A helical minibinder against a Mycobacterium avium AMP-binding enzyme

The starting design was an 82-residue minibinder that laid its second helix across a largely nonpolar patch of an AMP-binding enzyme from Mycobacterium avium, with its third helix supporting one edge.

Target sequence: YKRQGLEFVGRVDEQVKVRGYRIELGEVRAALLGVEGVEQAVVLAREDGVGERRLVGYVTGAADPVEIRARLGQRLPSFMVPSAVVVLDVLPLTVGGKVDVGALPAPVLGGCLLYTSD

Starting binder sequence: SLQKELEKEFERIFKRKPSPEEKRKLRNMAEFLSNNSYVFEKRMESNPDLSKKEYKKLLKKFEKKMEEKTKEFFEKIKKLNQ

The predicted pose of the binder on its target:
Amino acid sequence: YKRQGLEFVGRVDEQVKVRGYRIELGEVRAALLGVEGVEQAVVLAREDGVGERRLVGYVTGAADPVEIRARLGQRLPSFMVPSAVVVLDVLPLTVGGKVDVGALPAPVLGGCLLYTSD
Amino acid sequence: SLQKELEKEFERIFKRKPSPEEKRKLRNMAEFLSNNSYVFEKRMESNPDLSKKEYKKLLKKFEKKMEEKTKEFFEKIKKLNQ
Repeated sequence: YKRQGLEFVGRVDEQVKVRGYRIELGEVRAALLGVEGVEQAVVLAREDGVGERRLVGYVTGAADPVEIRARLGQRLPSFMVPSAVVVLDVLPLTVGGKVDVGALPAPVLGGCLLYTSD
Repeated sequence: SLQKELEKEFERIFKRKPSPEEKRKLRNMAEFLSNNSYVFEKRMESNPDLSKKEYKKLLKKFEKKMEEKTKEFFEKIKKLNQ
């Protein structure tokens, strides 16, 4: 049963290509949830002003985004550490109970706003 | 700017200017408040049947929660200065 489920999930995985790396978003999300004070997390790629994809983490809970990134740097390869971590009181949800990506604010990184890809 | 308002509040409470590290924490708090206001408005926009009276009730509740978060934030800084 697990083999059948893993094969199906593998074809519909949350992998993205970011700056030449193929990254499992689920691994980054799991690492975020492992940081003390983080209650919920979602990870996605957003484009910066020059068309480069960057990882952005959105978390809830009592956490400092600088401390979160530092903790992730201790657990993940540097290319998997989100470029920005946004702390929210609540994650916006769709009617179906999934995270509403369209309602997530764009972080400012290096003086540029990050955009979601189409 | 919300950063400037938080710096004014810091100066009122602590009777001094914030350090560079404290300014960073104030900026993170300003971003937290701004990002949550954005999320709140997006959630309200997604409910077209929401009456103006119901919107005002939800806004007041949201603002009260953000005030509580701001008070908790300054209490944490106050403890670090003791």

On binder helix 2, Arg24 and Asn28 met target Asp64, Pro65 and Val66. Binder Phe32, Asn35, Asn36 and Val39 covered the target strand from Val86 to Leu88 and its neighbouring loops, while binder Tyr38 and Lys42 reached target Ala103 to Pro105. From helix 3, binder Lys65, Met66 and Lys69 converged on target Asp89.

All structures and binding effects described here came from computation rather than measurement. Each mutant carried substitutions in the binder and was compared with the template, the best design up to that point.

1. Asn28Asp/Lys69Leu was predicted to bind far worse than the starting design. Binder Asn28 had hydrogen-bonded to target Asp64, and binder Lys69 had formed a salt bridge with target Asp89. The mutant could not be placed reliably. Adding a negative charge and removing a positive one plausibly suited these two acidic residues poorly.

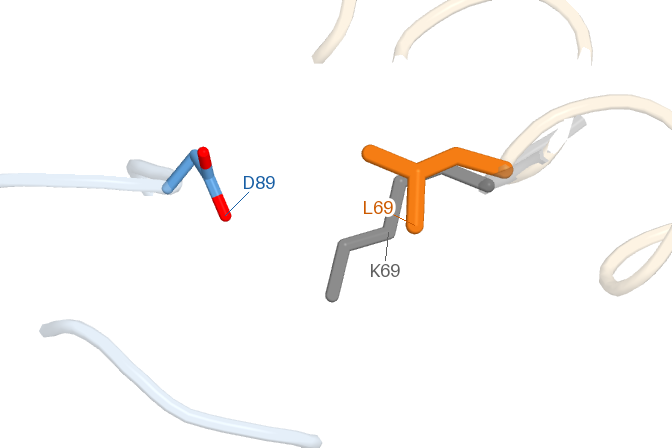
Lys69Leu near target Asp89, overlaid on the template's pose, with the old side chain gray, the new one orange and the target blue. Only one of the repeated predictions is pictured each time, with dashes for its possible hydrogen bonds; the description keeps to bonds found in a majority of the models.

2. Asn36Ile/Lys69Ser also gave far worse predicted binding, with no dependable pose. Binder Asn36 had rested against target Leu88 and hydrogen-bonded to the backbone of target Asp89. An isoleucine side chain cannot make that bond, which may have mattered, although the charge of binder Lys69 was removed as well.

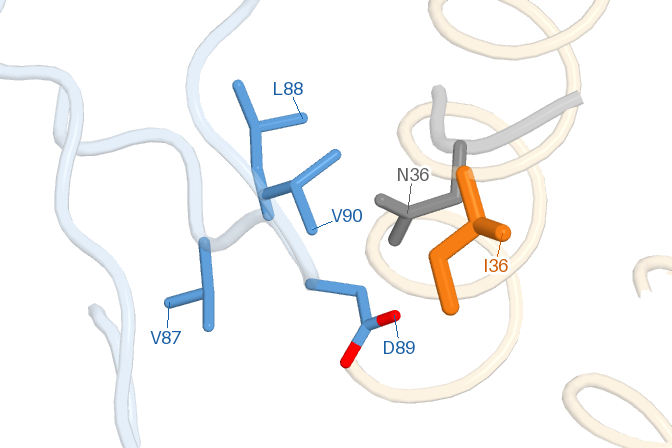
Asn36Ile beside target Val87 to Val90, overlaid on the template's pose.

3. Asn28Ala/Phe32Trp was expected to bind worse. Binder Ala28 gave up the hydrogen bond to target Asp64 and held no steady contact, while Trp32 kept target Val87 and Asp89 but lost Leu88. Binder Met66 and Lys69 also let go of target Asp89, suggesting that the larger ring may have shifted the helices.

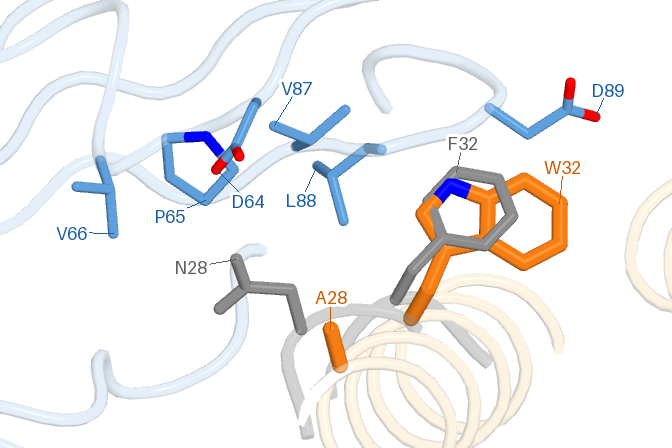
Asn28Ala/Phe32Trp with target Asp64 to Val66 and Val87 to Asp89.

4. For Asn36His/Met66Gly, the prediction was far worse binding. Both original residues had touched target Asp89, and the mutant's placement was uncertain. Histidine may have fitted the backbone hydrogen bond poorly, while glycine removed a packing side chain and could have loosened helix 3.

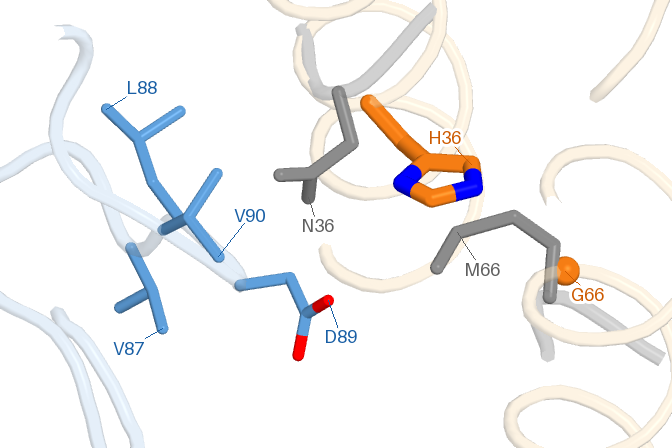
Asn36His/Met66Gly superimposed on the template's pose, near target Val87 to Val90.

5. Asn35Ala/Ser37Tyr was computed to bind far worse. Binder Asn35 had nestled against target Val86 and Pro105, which the shorter alanine only grazed, and binder Met66 lost target Asp89. Binder position 37 made no steady contact before or after. Looser packing was a plausible cause, though an indirect effect of the tyrosine remained possible.

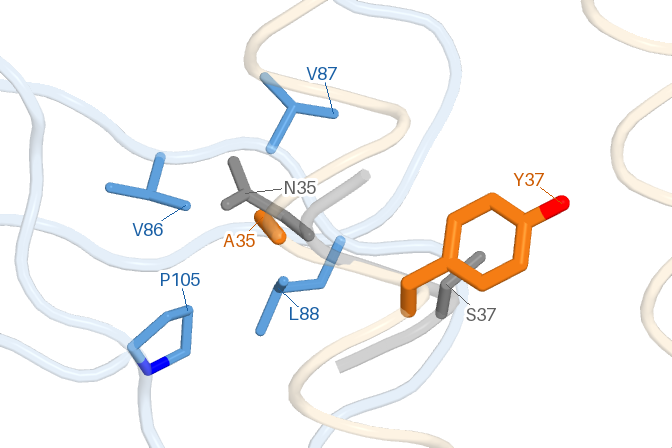
Asn35Ala/Ser37Tyr with target Val86, Val87, Leu88 and Pro105.

6. With Arg24Gly/Phe32Leu, modelled binding was worse. Glycine gave up a salt bridge to target Asp64 and contact with Val66. Leucine merely brushed target Val87, where phenylalanine had covered Val87 to Asp89. Binder Met66 lost target Asp89, and a firmer contact between binder Arg43 and target Val90 apparently did not compensate.

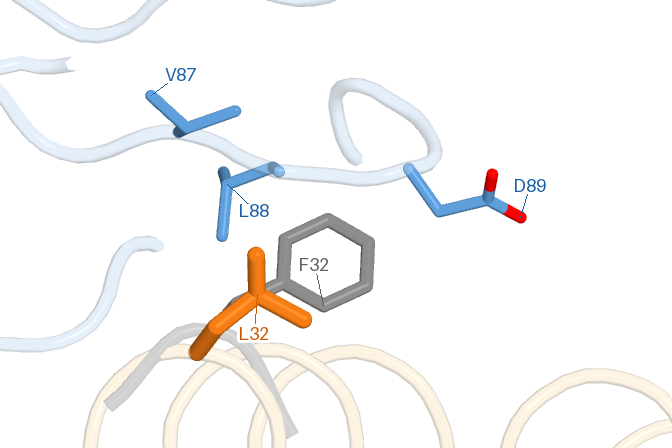
Phe32Leu beside target Val87, Leu88 and Asp89.

7. Lys69Arg/Lys76Leu was predicted to bind worse. Arginine preserved the salt bridge to target Asp89, and leucine lost only a glancing contact with target Ala62. These small differences did not explain the decline.

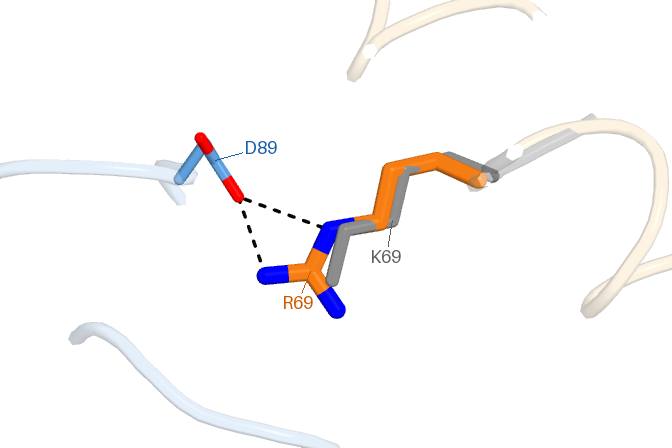
Lys69Arg beside target Asp89.

8. Asn28Ala/Lys65Arg was predicted to bind better and became the template. Binder Ala28 lost the hydrogen bond to target Asp64 but stayed against Pro65, and binder Lys25 gained a salt bridge to that aspartate. Binder Arg65 retained both packing and a salt bridge with target Asp89, where its broad guanidinium group may have suited the carboxylate. Since Asn28Ala had also appeared in mutant 3, its effect could not be separated from that of its partners.

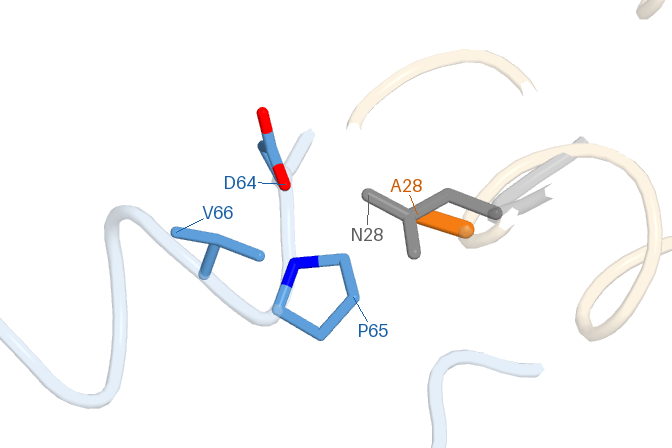
Asn28Ala with target Asp64, Pro65 and Val66.

9. Asn35Phe/Asn36Asp fell far below the new template in predicted binding and had no trustworthy pose. Phenylalanine may have crowded the space binder Asn35 had occupied by target Val86 and Pro105. Aspartate lacked the amide hydrogen-bond donor of binder Asn36 and would have brought negative charge close to target Asp89.

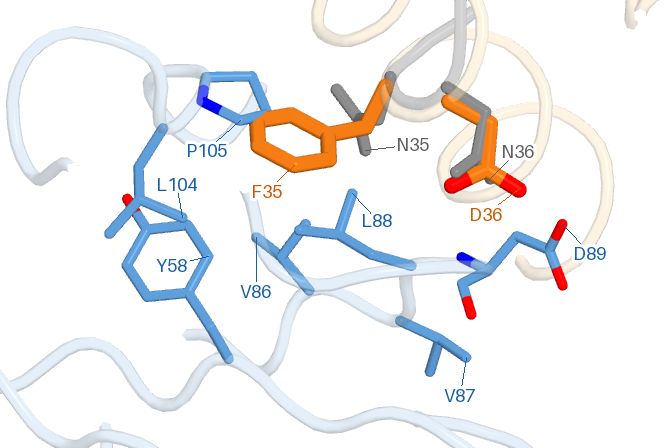
Asn35Phe/Asn36Asp overlaid on the template's pose, with target Tyr58, Val86 to Asp89, Leu104 and Pro105.

10. Asn36Ser/Arg43Met was modelled as binding better, and both substitutions joined the template. Binder Ser36 kept the hydrogen bond to the backbone of target Asp89 while shedding asparagine's packing contacts. Binder Met43 settled against target Val90 and Pro92, where arginine had only skimmed Val90, so a flexible nonpolar chain probably suited this loop. Neither substitution was tested alone. Binder Lys69 lost its salt bridge to target Asp89, suggesting that this pairing was dispensable here.

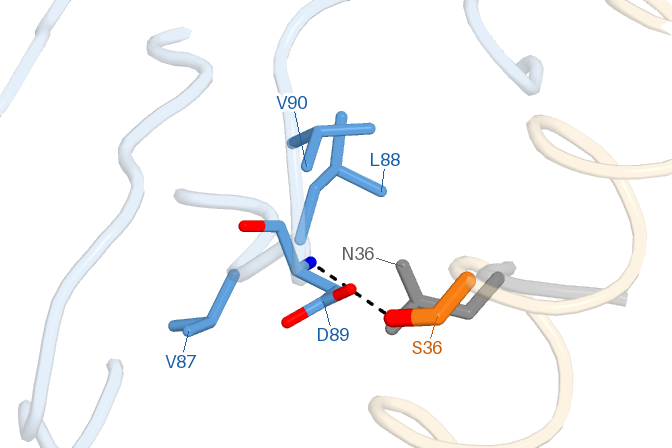
Asn36Ser beside target Val87 to Val90.

11. Asn35Gln/Arg65Glu was expected to bind far worse than this template. No reliable placement emerged. Binder Arg65 had paired with target Asp89, which glutamate would probably repel, and the longer glutamine may have fitted less neatly against target Val86 and Pro105.

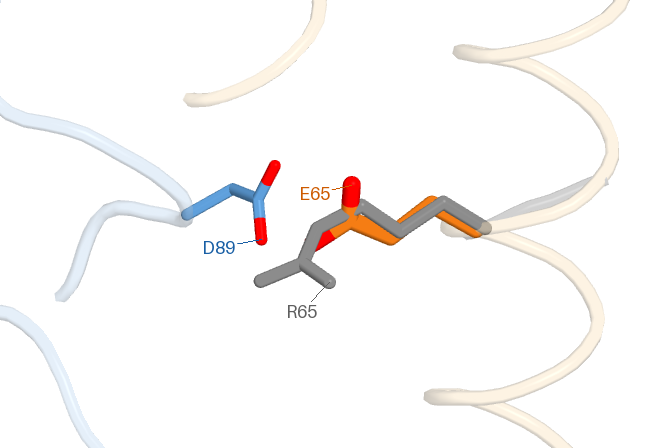
Arg65Glu near target Asp89, superimposed on the template's pose.

12. Phe32Ile/Val39Ile made computed binding far worse and left the pose unresolved. Binder Phe32 had lain over target Val87 to Asp89, and binder Val39 had sat among target Leu88, Pro92 and Pro105. Both replacements were still hydrophobic, so shape was the likelier problem, whether through the missing flat ring or the extra carbon at position 39.

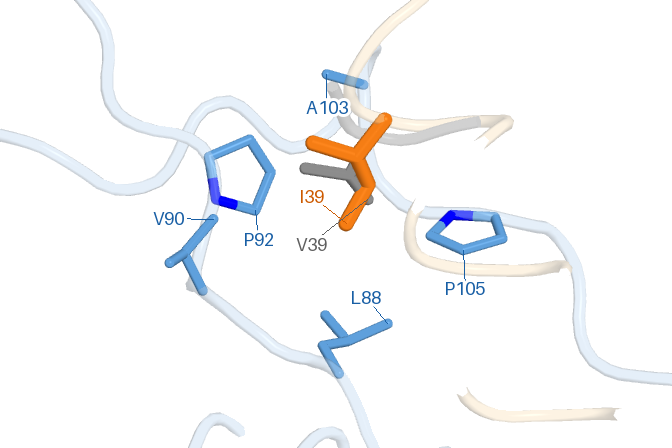
Val39Ile with target Leu88, Val90, Pro92, Ala103 and Pro105.

13. Lys42Pro/Arg65Glu was predicted to bind far worse, without a convincing pose. Binder Lys42 had leaned on target Ala103, and proline there could have distorted helix 2. Glutamate again replaced a salt-bridge partner of target Asp89 with a like charge.

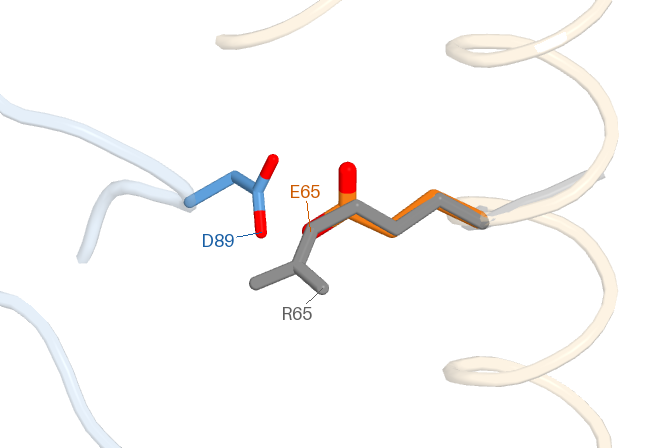
Arg65Glu overlaid on the template's pose beside target Asp89.

14. For Phe32Pro/Lys42Tyr, modelled binding was far worse and the placement uncertain. Proline removed the ring that had covered target Val87 to Asp89 and probably disrupted the main binding helix. Whether tyrosine could be tolerated near target Ala103 remained unknown.

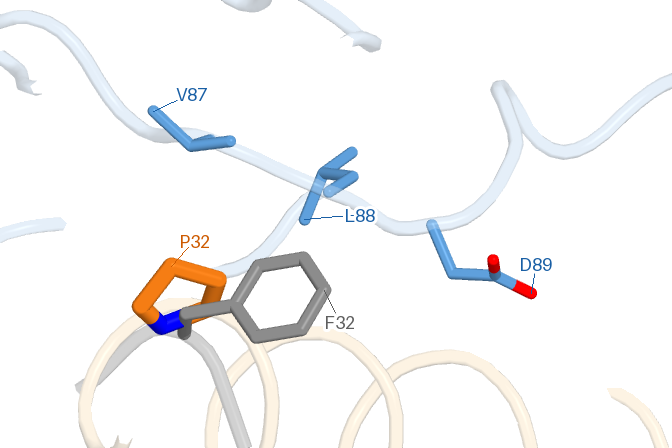
Phe32Pro with target Val87, Leu88 and Asp89.

15. Arg65Asn/Met66Gln was computed to bind far worse and could not be positioned reliably. Both original side chains had pressed against target Asp89. Their neutral, polar replacements offered neither arginine's charge nor methionine's hydrophobic surface, and either loss may have undermined the support from helix 3.

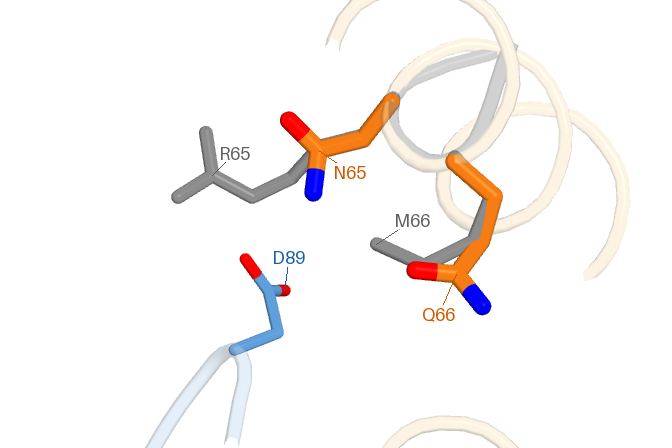
Arg65Asn/Met66Gln near target Asp89, overlaid on the template's pose.

16. Asn35Phe/Arg65Glu gave far worse predicted binding, again with no settled pose. Crowding at target Val86 and Pro105 and repulsion from target Asp89 were both plausible. Each substitution had appeared in other poorly performing mutants, but never alone.

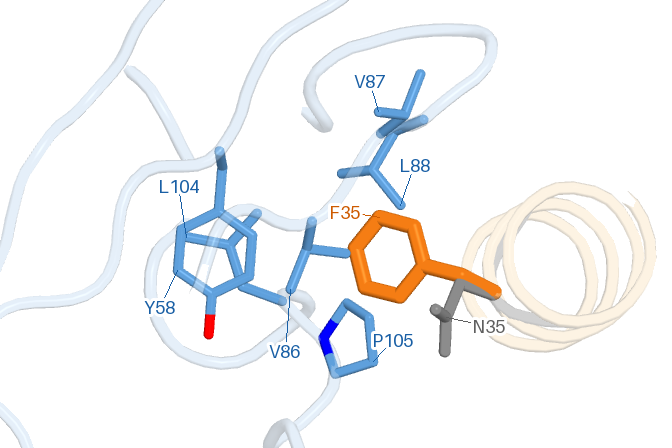
Asn35Phe superimposed on the template's pose, with target Tyr58, Val86 to Leu88, Leu104 and Pro105.

The best design overall was mutant 10, which carried Asn28Ala/Asn36Ser/Arg43Met/Lys65Arg. It was predicted to bind far better than the starting design, with a confidently modelled interface.

Final binder sequence: SLQKELEKEFERIFKRKPSPEEKRKLRAMAEFLSNSSYVFEKMMESNPDLSKKEYKKLLKKFEKRMEEKTKEFFEKIKKLNQ

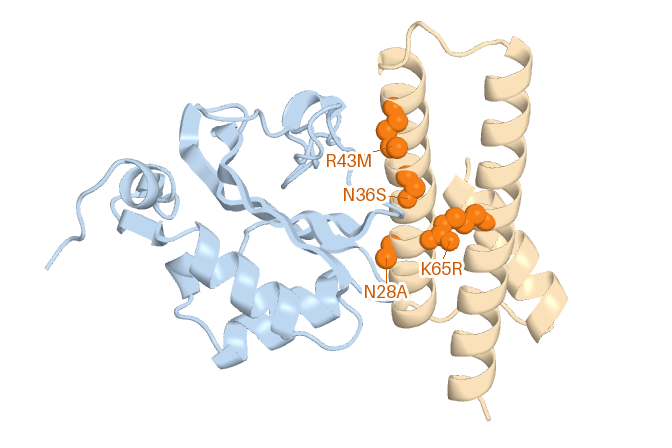
The final complex, with the target pale blue, the binder pale orange and the side chains that differed from the start as orange spheres.

The predictions favored an intact helix 2 fitted closely to the target's nonpolar strand and loops. On the binder, that meant a phenylalanine ring at 32, a compact asparagine at 35, valine at 39 and a nonpolar chain such as methionine at 43. Binder Tyr38, never varied, and Lys42 completed the cover over target Ala103 to Pro105.

They also favored positive charge facing the target's two aspartates. Binder Arg24 and Lys25 paired with target Asp64, next to a small binder Ala28. Target Asp89 was best served by binder Arg65 and Met66, with a small hydrogen-bonding residue at 36 reaching its backbone.

Disfavored mutants carried acidic residues at binder positions 28, 36 or 65, proline or glycine in the contacting helices, larger or branched residues at 36, or reshaped side chains at 32, 35 and 39. Every mutant that replaced binder Lys69 also fared worse, although the final design lacked its salt bridge. Because substitutions always came in pairs, these preferences for individual positions remained inferences.